Researcher: How does a small protein grip a site made largely of loops and strands, where prolines and aromatic rings lie among charged side chains and bare backbone? It has to cover the greasy parts without stranding polar groups away from water. Here the target is the CRISPR-associated protein Csx3 from Cyanophyceae, and the binder is a 67-residue minibinder.

Target sequence: MTTYKIEMVDGVMQIGFGDPAQNNQIVTDASARLEEMSNTGELKGGELLRINGPCSMPVAFVIAHKVSHLFGAVGVFDPKMGKYVIAITHNPNYKLGDCVD

Starting binder: SNYKGKEPVILVDIDSGQIVDVPLAKSKKSLKELKKMVEDMGYKAIPIKPEEYESVKKYYKELRKKQ

Here is the predicted structure of the unmutated complex.
């Protein structure tokens, strides 16, 4: 069992905690999982990545680092707004802070 | 109570009140550790009754599809 879960479900990256641990272990496990996903083709890239689920700030930085150059934009779900907020973009069709479904 | 030897839980985003995960903690000890781990990150871990786990998980999976 790992300390962090990441899977692609219908094009959305679903993330969440696994076994309890400190962030130094969680970021290590999250990084390894993301590399595995790239190697198996589960994480391919595209125009927009939607990310949904709980994380700590260190884990968020690990995920952002891995995906930022694979996707034209990255949106993170904000449960209060009920929208994905664009937090990373290289595509002029998406602006930082844009809210998408 | 437990579900197949595990402790069903919801993680709730404190600001919105929304469920953001439905994990199974491996033990009561793991549940206590999870509660402590997430309390400073803006989440609350709330144990649920074992008989509620499947319906809550189904609800959460349907919620995820709409997000």
């Amino acid at each position: 069992m790992t300390t962090y879960k990441i899977e692609m479900v219908d094009g959305v990256m679903q993330i969440g905690f696994g076994d309890p641990a400190q962030n130094n272990q969680i970021v290590t496990d999250a990084s390894a999982r993301l590399e595995e996903m790239s190697n198996t083709g589960e994480l391919k890239g595209g125009e927009l990545l939607r990310i949904n689920g709980p994380c700590s700030m260190p884990v968020a930085f690990v995920i952002a680092h891995k995906v930022s150059h694979l996707f034209g934009a990255v949106g993170v779900f904000d449960p209060k707004m009920g929208k994905y907020v664009i937090a990373i973009t290289h595509n002029p069709n998406y602006k930082l802070g844009d809210c998408v479904d | 109570s437990n579900y197949k030897g595990k402790e069903p839980v919801i993680l709730v985003d404190i600001d919105s009140g929304q469920i953001v995960d439905v994990p199974l903690a491996k033990s009561k000890k793991s549940l206590k550790e999870l509660k402590k781990m997430v309390e400073d990150m803006g989440y609350k871990a709330i144990p649920i009754k074992p008989e509620e786990y499947e319906s809550v998980k189904k609800y959460y999976k349907e919620l995820r599809k709409k997000q």

Modeller: All the structures and binding changes I describe are computed predictions, not measurements. Each variant is compared with the parent sequence, meaning the best design so far.

Researcher: Binder Y43, on the third strand, rests against target F17 and P54 and hydrogen-bonds to the backbone of C55. Should I expect Y43I to boost binding?

Modeller: No, expect a steep decline. The variant has no reliable binding pose. Isoleucine is hydrophobic but lacks the ring and hydroxyl, so it probably neither fills the space nor reaches the backbone.

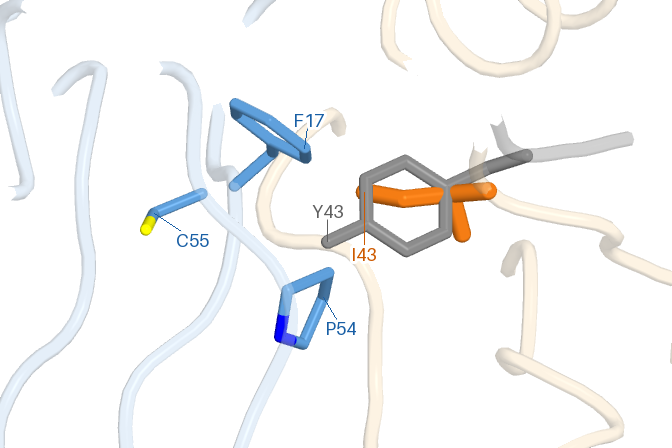
Y43I overlaid on the parent's pose near target F17, P54 and C55, with the old side chain gray, the new one orange and target residues blue. In every panel, a dashed line is a polar contact in that particular model; a bond that most other predictions lack is treated as absent in the text.

Researcher: Binder L34, in the first helix, only grazes target P20. How does L34G fare against the parent sequence?

Modeller: It is predicted to fare far worse, with no dependable placement. So light a contact hardly explains that. Glycine may destabilize the helix or leave a hole in the binder's own packing.

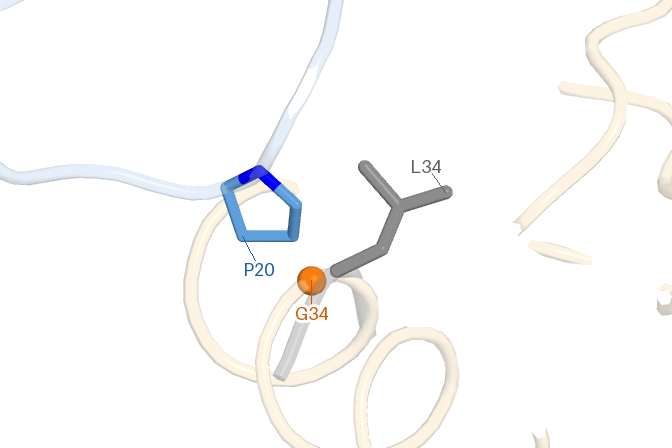
L34G overlaid on the parent's pose, beside target P20.

Researcher: Binder loop residue K26 touches target M1 and forms a salt bridge with D19. What consequence does K26R have?

Modeller: Essentially none for predicted binding, so lysine stays. Arginine still lies against M1 and D19 but loses the salt bridge, which suggests that this pairing is dispensable.

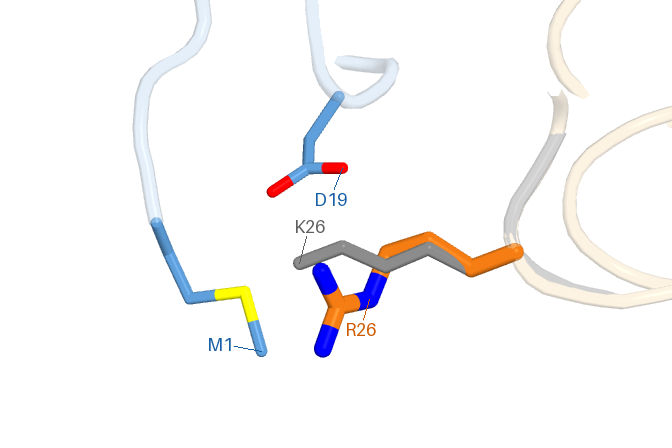
K26R with target M1 and D19.

Researcher: Binder D21, on the second strand, sits against target P54. Which direction does binding move with D21A?

Modeller: Sharply downward in the prediction, and no trustworthy pose emerges. The carboxylate may supply an electrostatic attraction that the proline contact alone doesn't reveal.

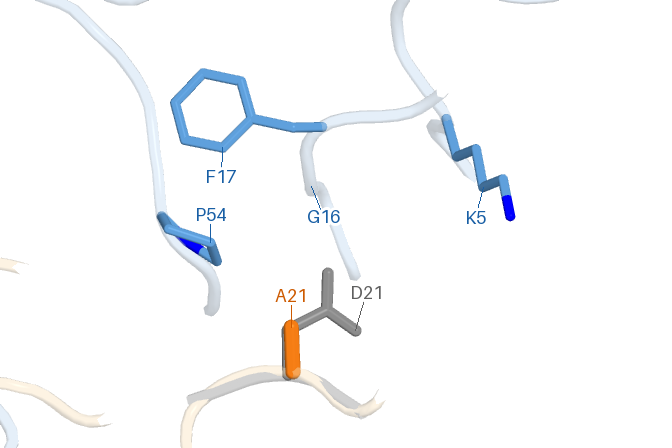
D21A with target K5, G16, F17 and P54.

Researcher: Binder M37, in the first helix, covers target F17 and P20. After M37I, does the binder hold on more or less avidly?

Modeller: Much less avidly, the model suggests, and its position becomes uncertain. Flexible methionine can mould itself around rings, whereas isoleucine, shorter and branched near the backbone, probably cannot.

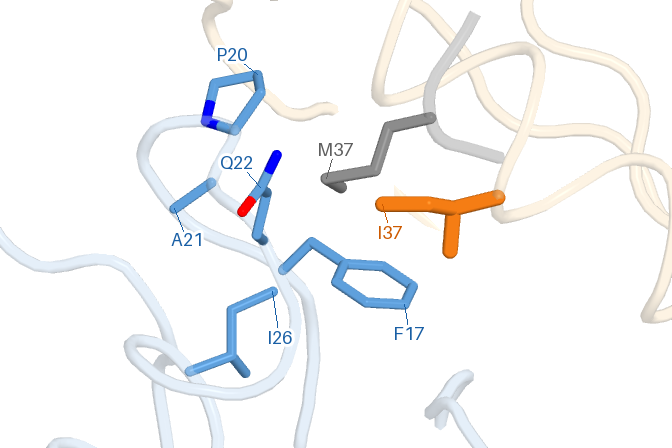
M37I with target F17, P20, A21, Q22 and I26.

Researcher: Binder Q18 lies in a loop against target P79. Should I expect Q18Y to improve binding?

Modeller: No, expect a decline, with no clear docking arrangement. Aromatic rings often stack well on proline, but this loop may lack room for one.

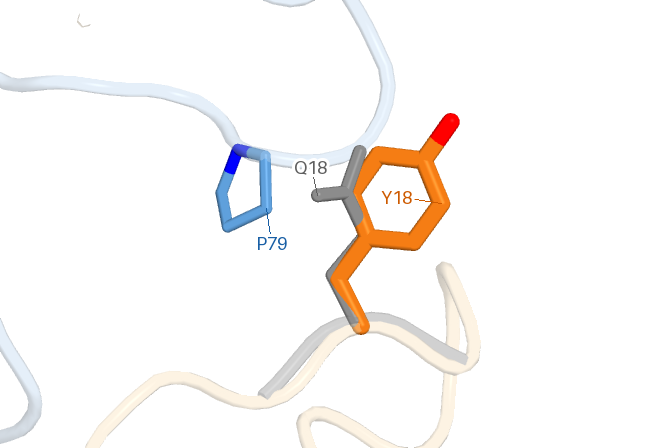
Q18Y beside target P79.

Researcher: Back at binder D21, next to target P54, how does D21Q compare with the parent sequence?

Modeller: It fares far worse in the calculation and cannot be placed with confidence. Polar glutamine fails as alanine does, so I infer that the negative charge, or aspartate's particular shape, matters.

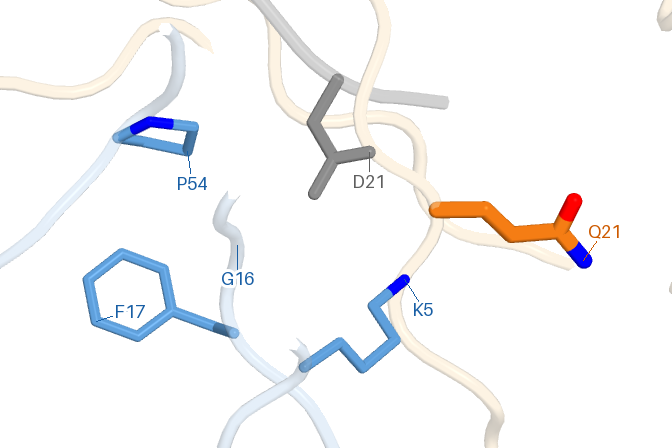
D21Q overlaid on the parent's pose, with target K5, G16, F17 and P54.

Researcher: What does Q18L do, replacing the binder glutamine that touches target P79?

Modeller: Predicted binding becomes much weaker, and the pose is unresolved. Leucine is smaller than tyrosine, so bulk alone cannot explain both losses. Glutamine's polar amide may suit this loop better than a greasy group.

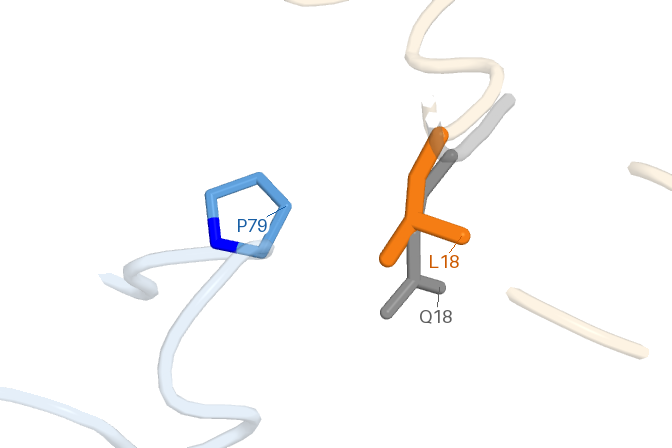
Q18L beside target P79.

Researcher: Binder D13, on the first strand, meets target P79, while binder V38, in the first helix, meets target F17. Which way does binding move with D13N plus V38Y?

Modeller: Far downward, by prediction, leaving no credible pose. Tyrosine might crowd F17, or the lost charge might matter, but the pair doesn't let me assign blame.

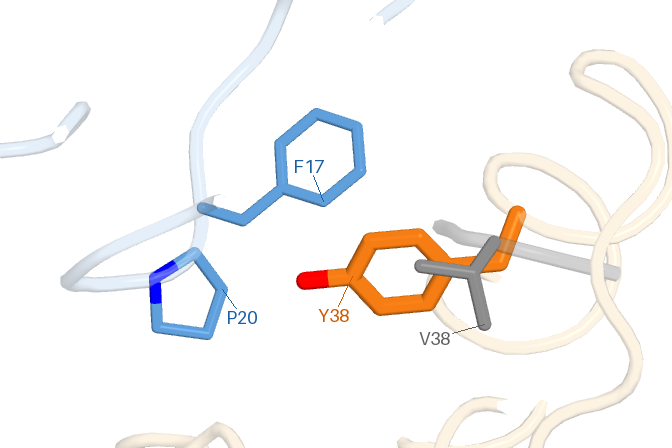
V38Y with target F17 and P20.

Researcher: In the binder's first helix, E33 leans on target P20 and L34 brushes it. After E33Q and L34M together, is binding more or less avid?

Modeller: More avid, according to the model, and both mutations enter the parent sequence. Q33 keeps the P20 contact, while M34 lightly touches target G18 and P20. These small shifts explain little. Removing a negative charge near target D19 could help, as could a more pliable side chain, but neither mutation is isolated.

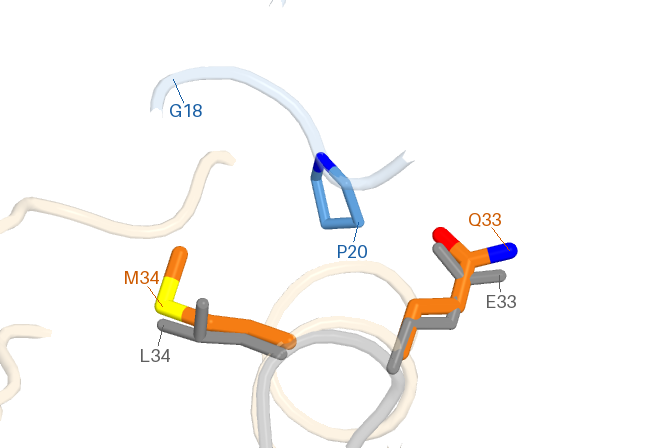
E33Q and L34M with target G18 and P20.

Researcher: Binder M34 now skims target G18 and P20, and binder loop residue M41 lies against target F17 and S56. Should I expect a boost from M34H with M41D?

Modeller: No, expect a large decline, with no settled pose. Burying aspartate beside a phenylalanine is probably costly, though histidine could also disturb the helix's packing.

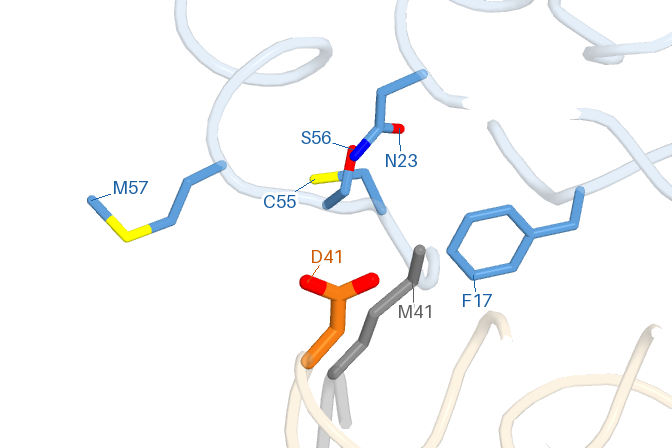
M41D with target F17, N23, C55, S56 and M57.

Researcher: How does M41F alone fare, changing that same binder contact with target F17 and S56?

Modeller: About equally in predicted binding, so methionine remains. Phenylalanine keeps both contacts and also reaches target N23. The position seems to accept another large hydrophobic group without profiting from the added contact.

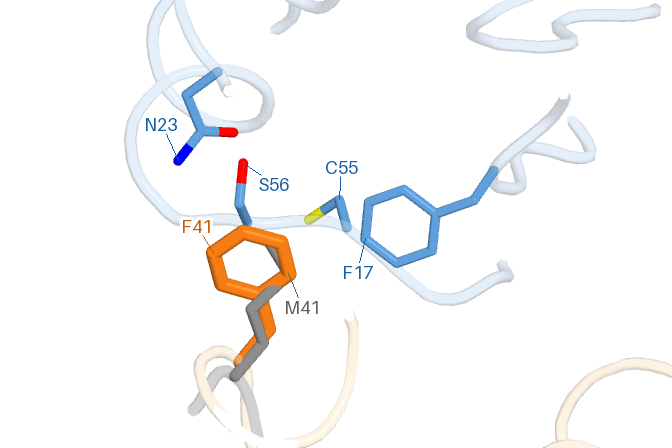
M41F with target F17, N23, C55 and S56.

Researcher: Binder P23, on the second strand, makes no consistent contact with the target. What consequence does P23N have?

Modeller: Predicted binding becomes much stronger, and this variant becomes the parent sequence. Binder N23 hydrogen-bonds to target K5 and to the backbone of target F17, while binder D21 gains a salt bridge with K5. An amide can both donate and accept hydrogen bonds, which probably suits these partners, and removing proline may let the strand settle closer. The new bridge also fits the idea that D21's charge matters.

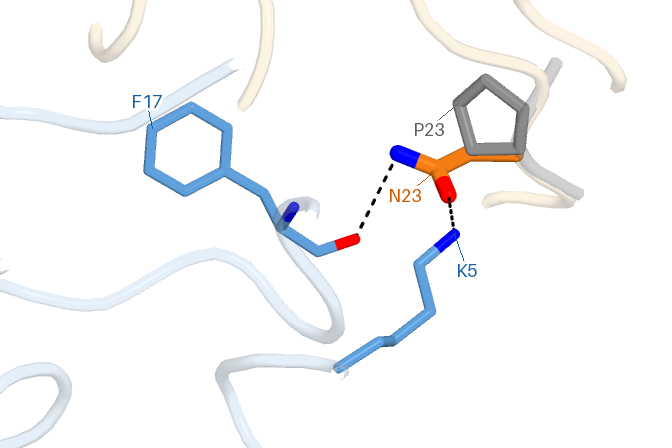
P23N with target K5 and F17.

Researcher: Binder K26 still touches target M1 and pairs with the charge of D19. Which direction does binding take with K26Y?

Modeller: Downward, in the model. Tyrosine touches and hydrogen-bonds to D19 but loses M1. Since arginine is tolerated without a salt bridge, the likelier cost is losing the M1 contact or the positive charge in general.

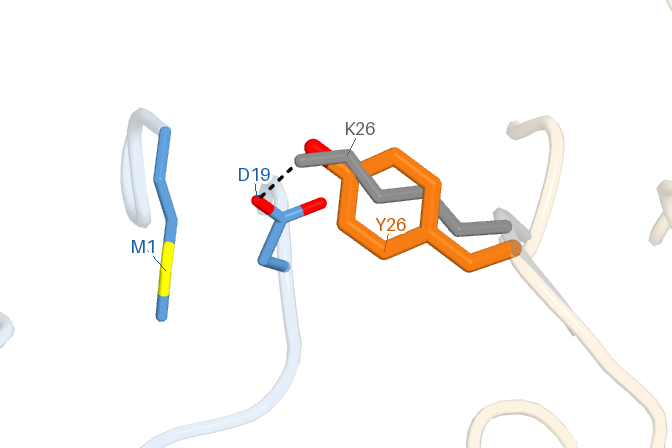
K26Y with target M1 and D19.

Researcher: Binder Y43 now contacts target P54 and bonds to the C55 backbone. Binder R64, in the second helix, forms a salt bridge with target E7 and touches Q14. After Y43L with R64K, is binding more or less avid?

Modeller: Far less avid, the prediction says. L43 only grazes target F17 and P54, without the backbone bond, and K64 keeps Q14 but loses E7. Elsewhere, binder L11 loses target P54, and binder N23 loses its bond to target K5. The interface appears to loosen broadly. Y43I makes the missing tyrosine a suspect, but R64K may contribute.

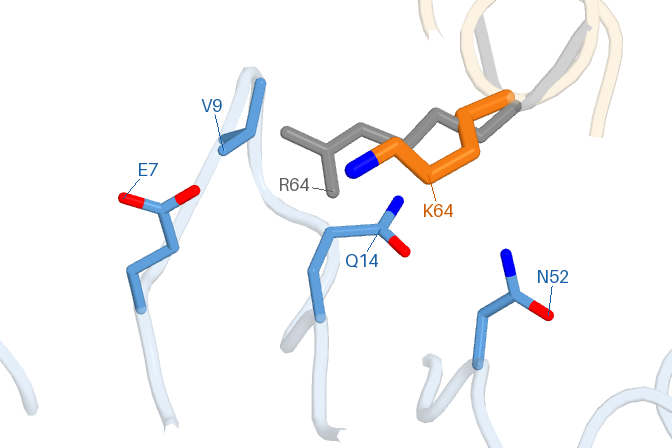
R64K with target E7, V9, Q14 and N52.

Researcher: Binder Q33 rests on target P20. Should I expect Q33Y to strengthen binding?

Modeller: No, expect little change, so glutamine stays. Tyrosine covers target P20 and A21 and hydrogen-bonds to Q22. Those additions may only repay the cost of displacing water and immobilizing the side chain.

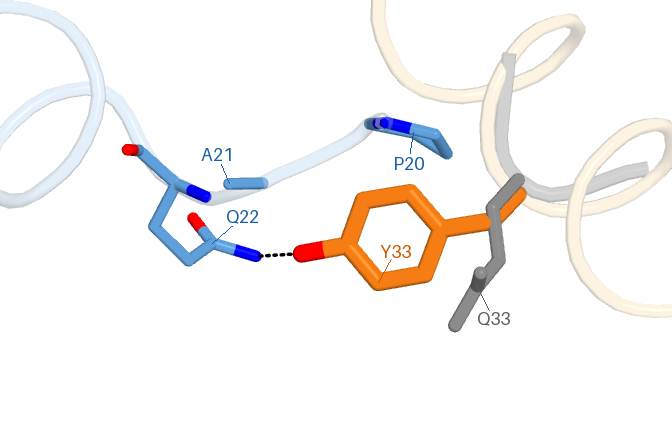
Q33Y with target P20, A21 and Q22.

Researcher: Binder D13 touches target P79, and binder M34 now sits against target F17 and P20. How does D13I with M34D fare against the parent sequence?

Modeller: It is predicted to fare far worse, with no convincing pose. Aspartate probably suits those nonpolar rings poorly. However, both variants that change D13 carry another mutation, so its share remains unknown.

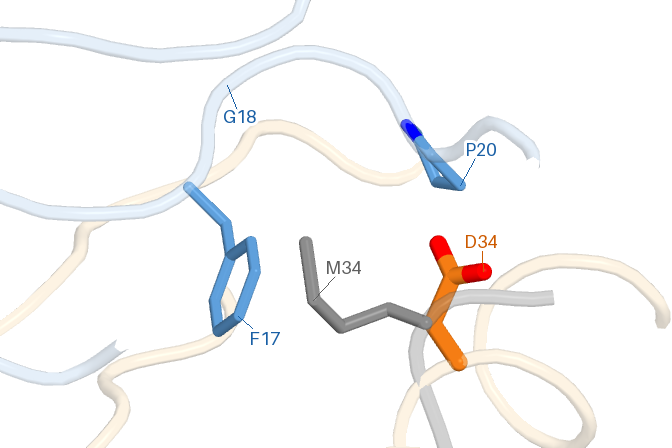
M34D overlaid on the parent's pose, with target F17, G18 and P20.

Researcher: Which design comes out best overall?

Modeller: The one carrying E33Q, L34M and P23N. It is predicted to bind far better than the starting binder, with moderate confidence in the modelled interface.

Final binder: SNYKGKEPVILVDIDSGQIVDVNLAKSKKSLKQMKKMVEDMGYKAIPIKPEEYESVKKYYKELRKKQ

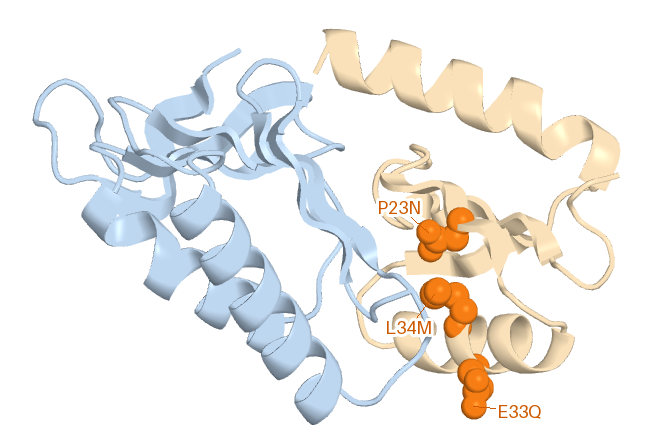
The final complex, with the target pale blue, the binder pale orange and the side chains changed by P23N, E33Q and L34M as orange spheres.

Researcher: What does this target want from a binder?

Modeller: The predictions favor a fitted hydrophobic cover over target F17, P20 and P54, supplied by binder L11, V20, M34, M37, V38 and M41. Methionine suits positions 34 and 37, while 41 accepts methionine or phenylalanine. Position 43 favors tyrosine, which combines packing with a hydrogen bond to the target backbone.

Beside that patch, they favor matched polar groups, especially binder N23 and D21, which engage target K5, with N23 also reaching the F17 backbone. Binder position 26 does best with lysine or arginine near target D19, position 18 with glutamine against target P79, and position 33 takes glutamine or tyrosine. Binder D13 and R64 are prudent to keep, though neither is varied alone. Binder Q67 reaches target N52, F77 and Y84, but its importance is untested.

The predictions argue against glycine at binder position 34, isoleucine at 37, aliphatic replacements at 43, greasy groups at 18 and losing the aspartate at 21. Paired mutations also cast suspicion on acidic groups facing target F17 and on a bulky ring at binder position 38. Extra contacts alone don't guarantee better predicted binding; the clearest gain comes where a new side chain pairs with polar groups at the edge of the hydrophobic patch.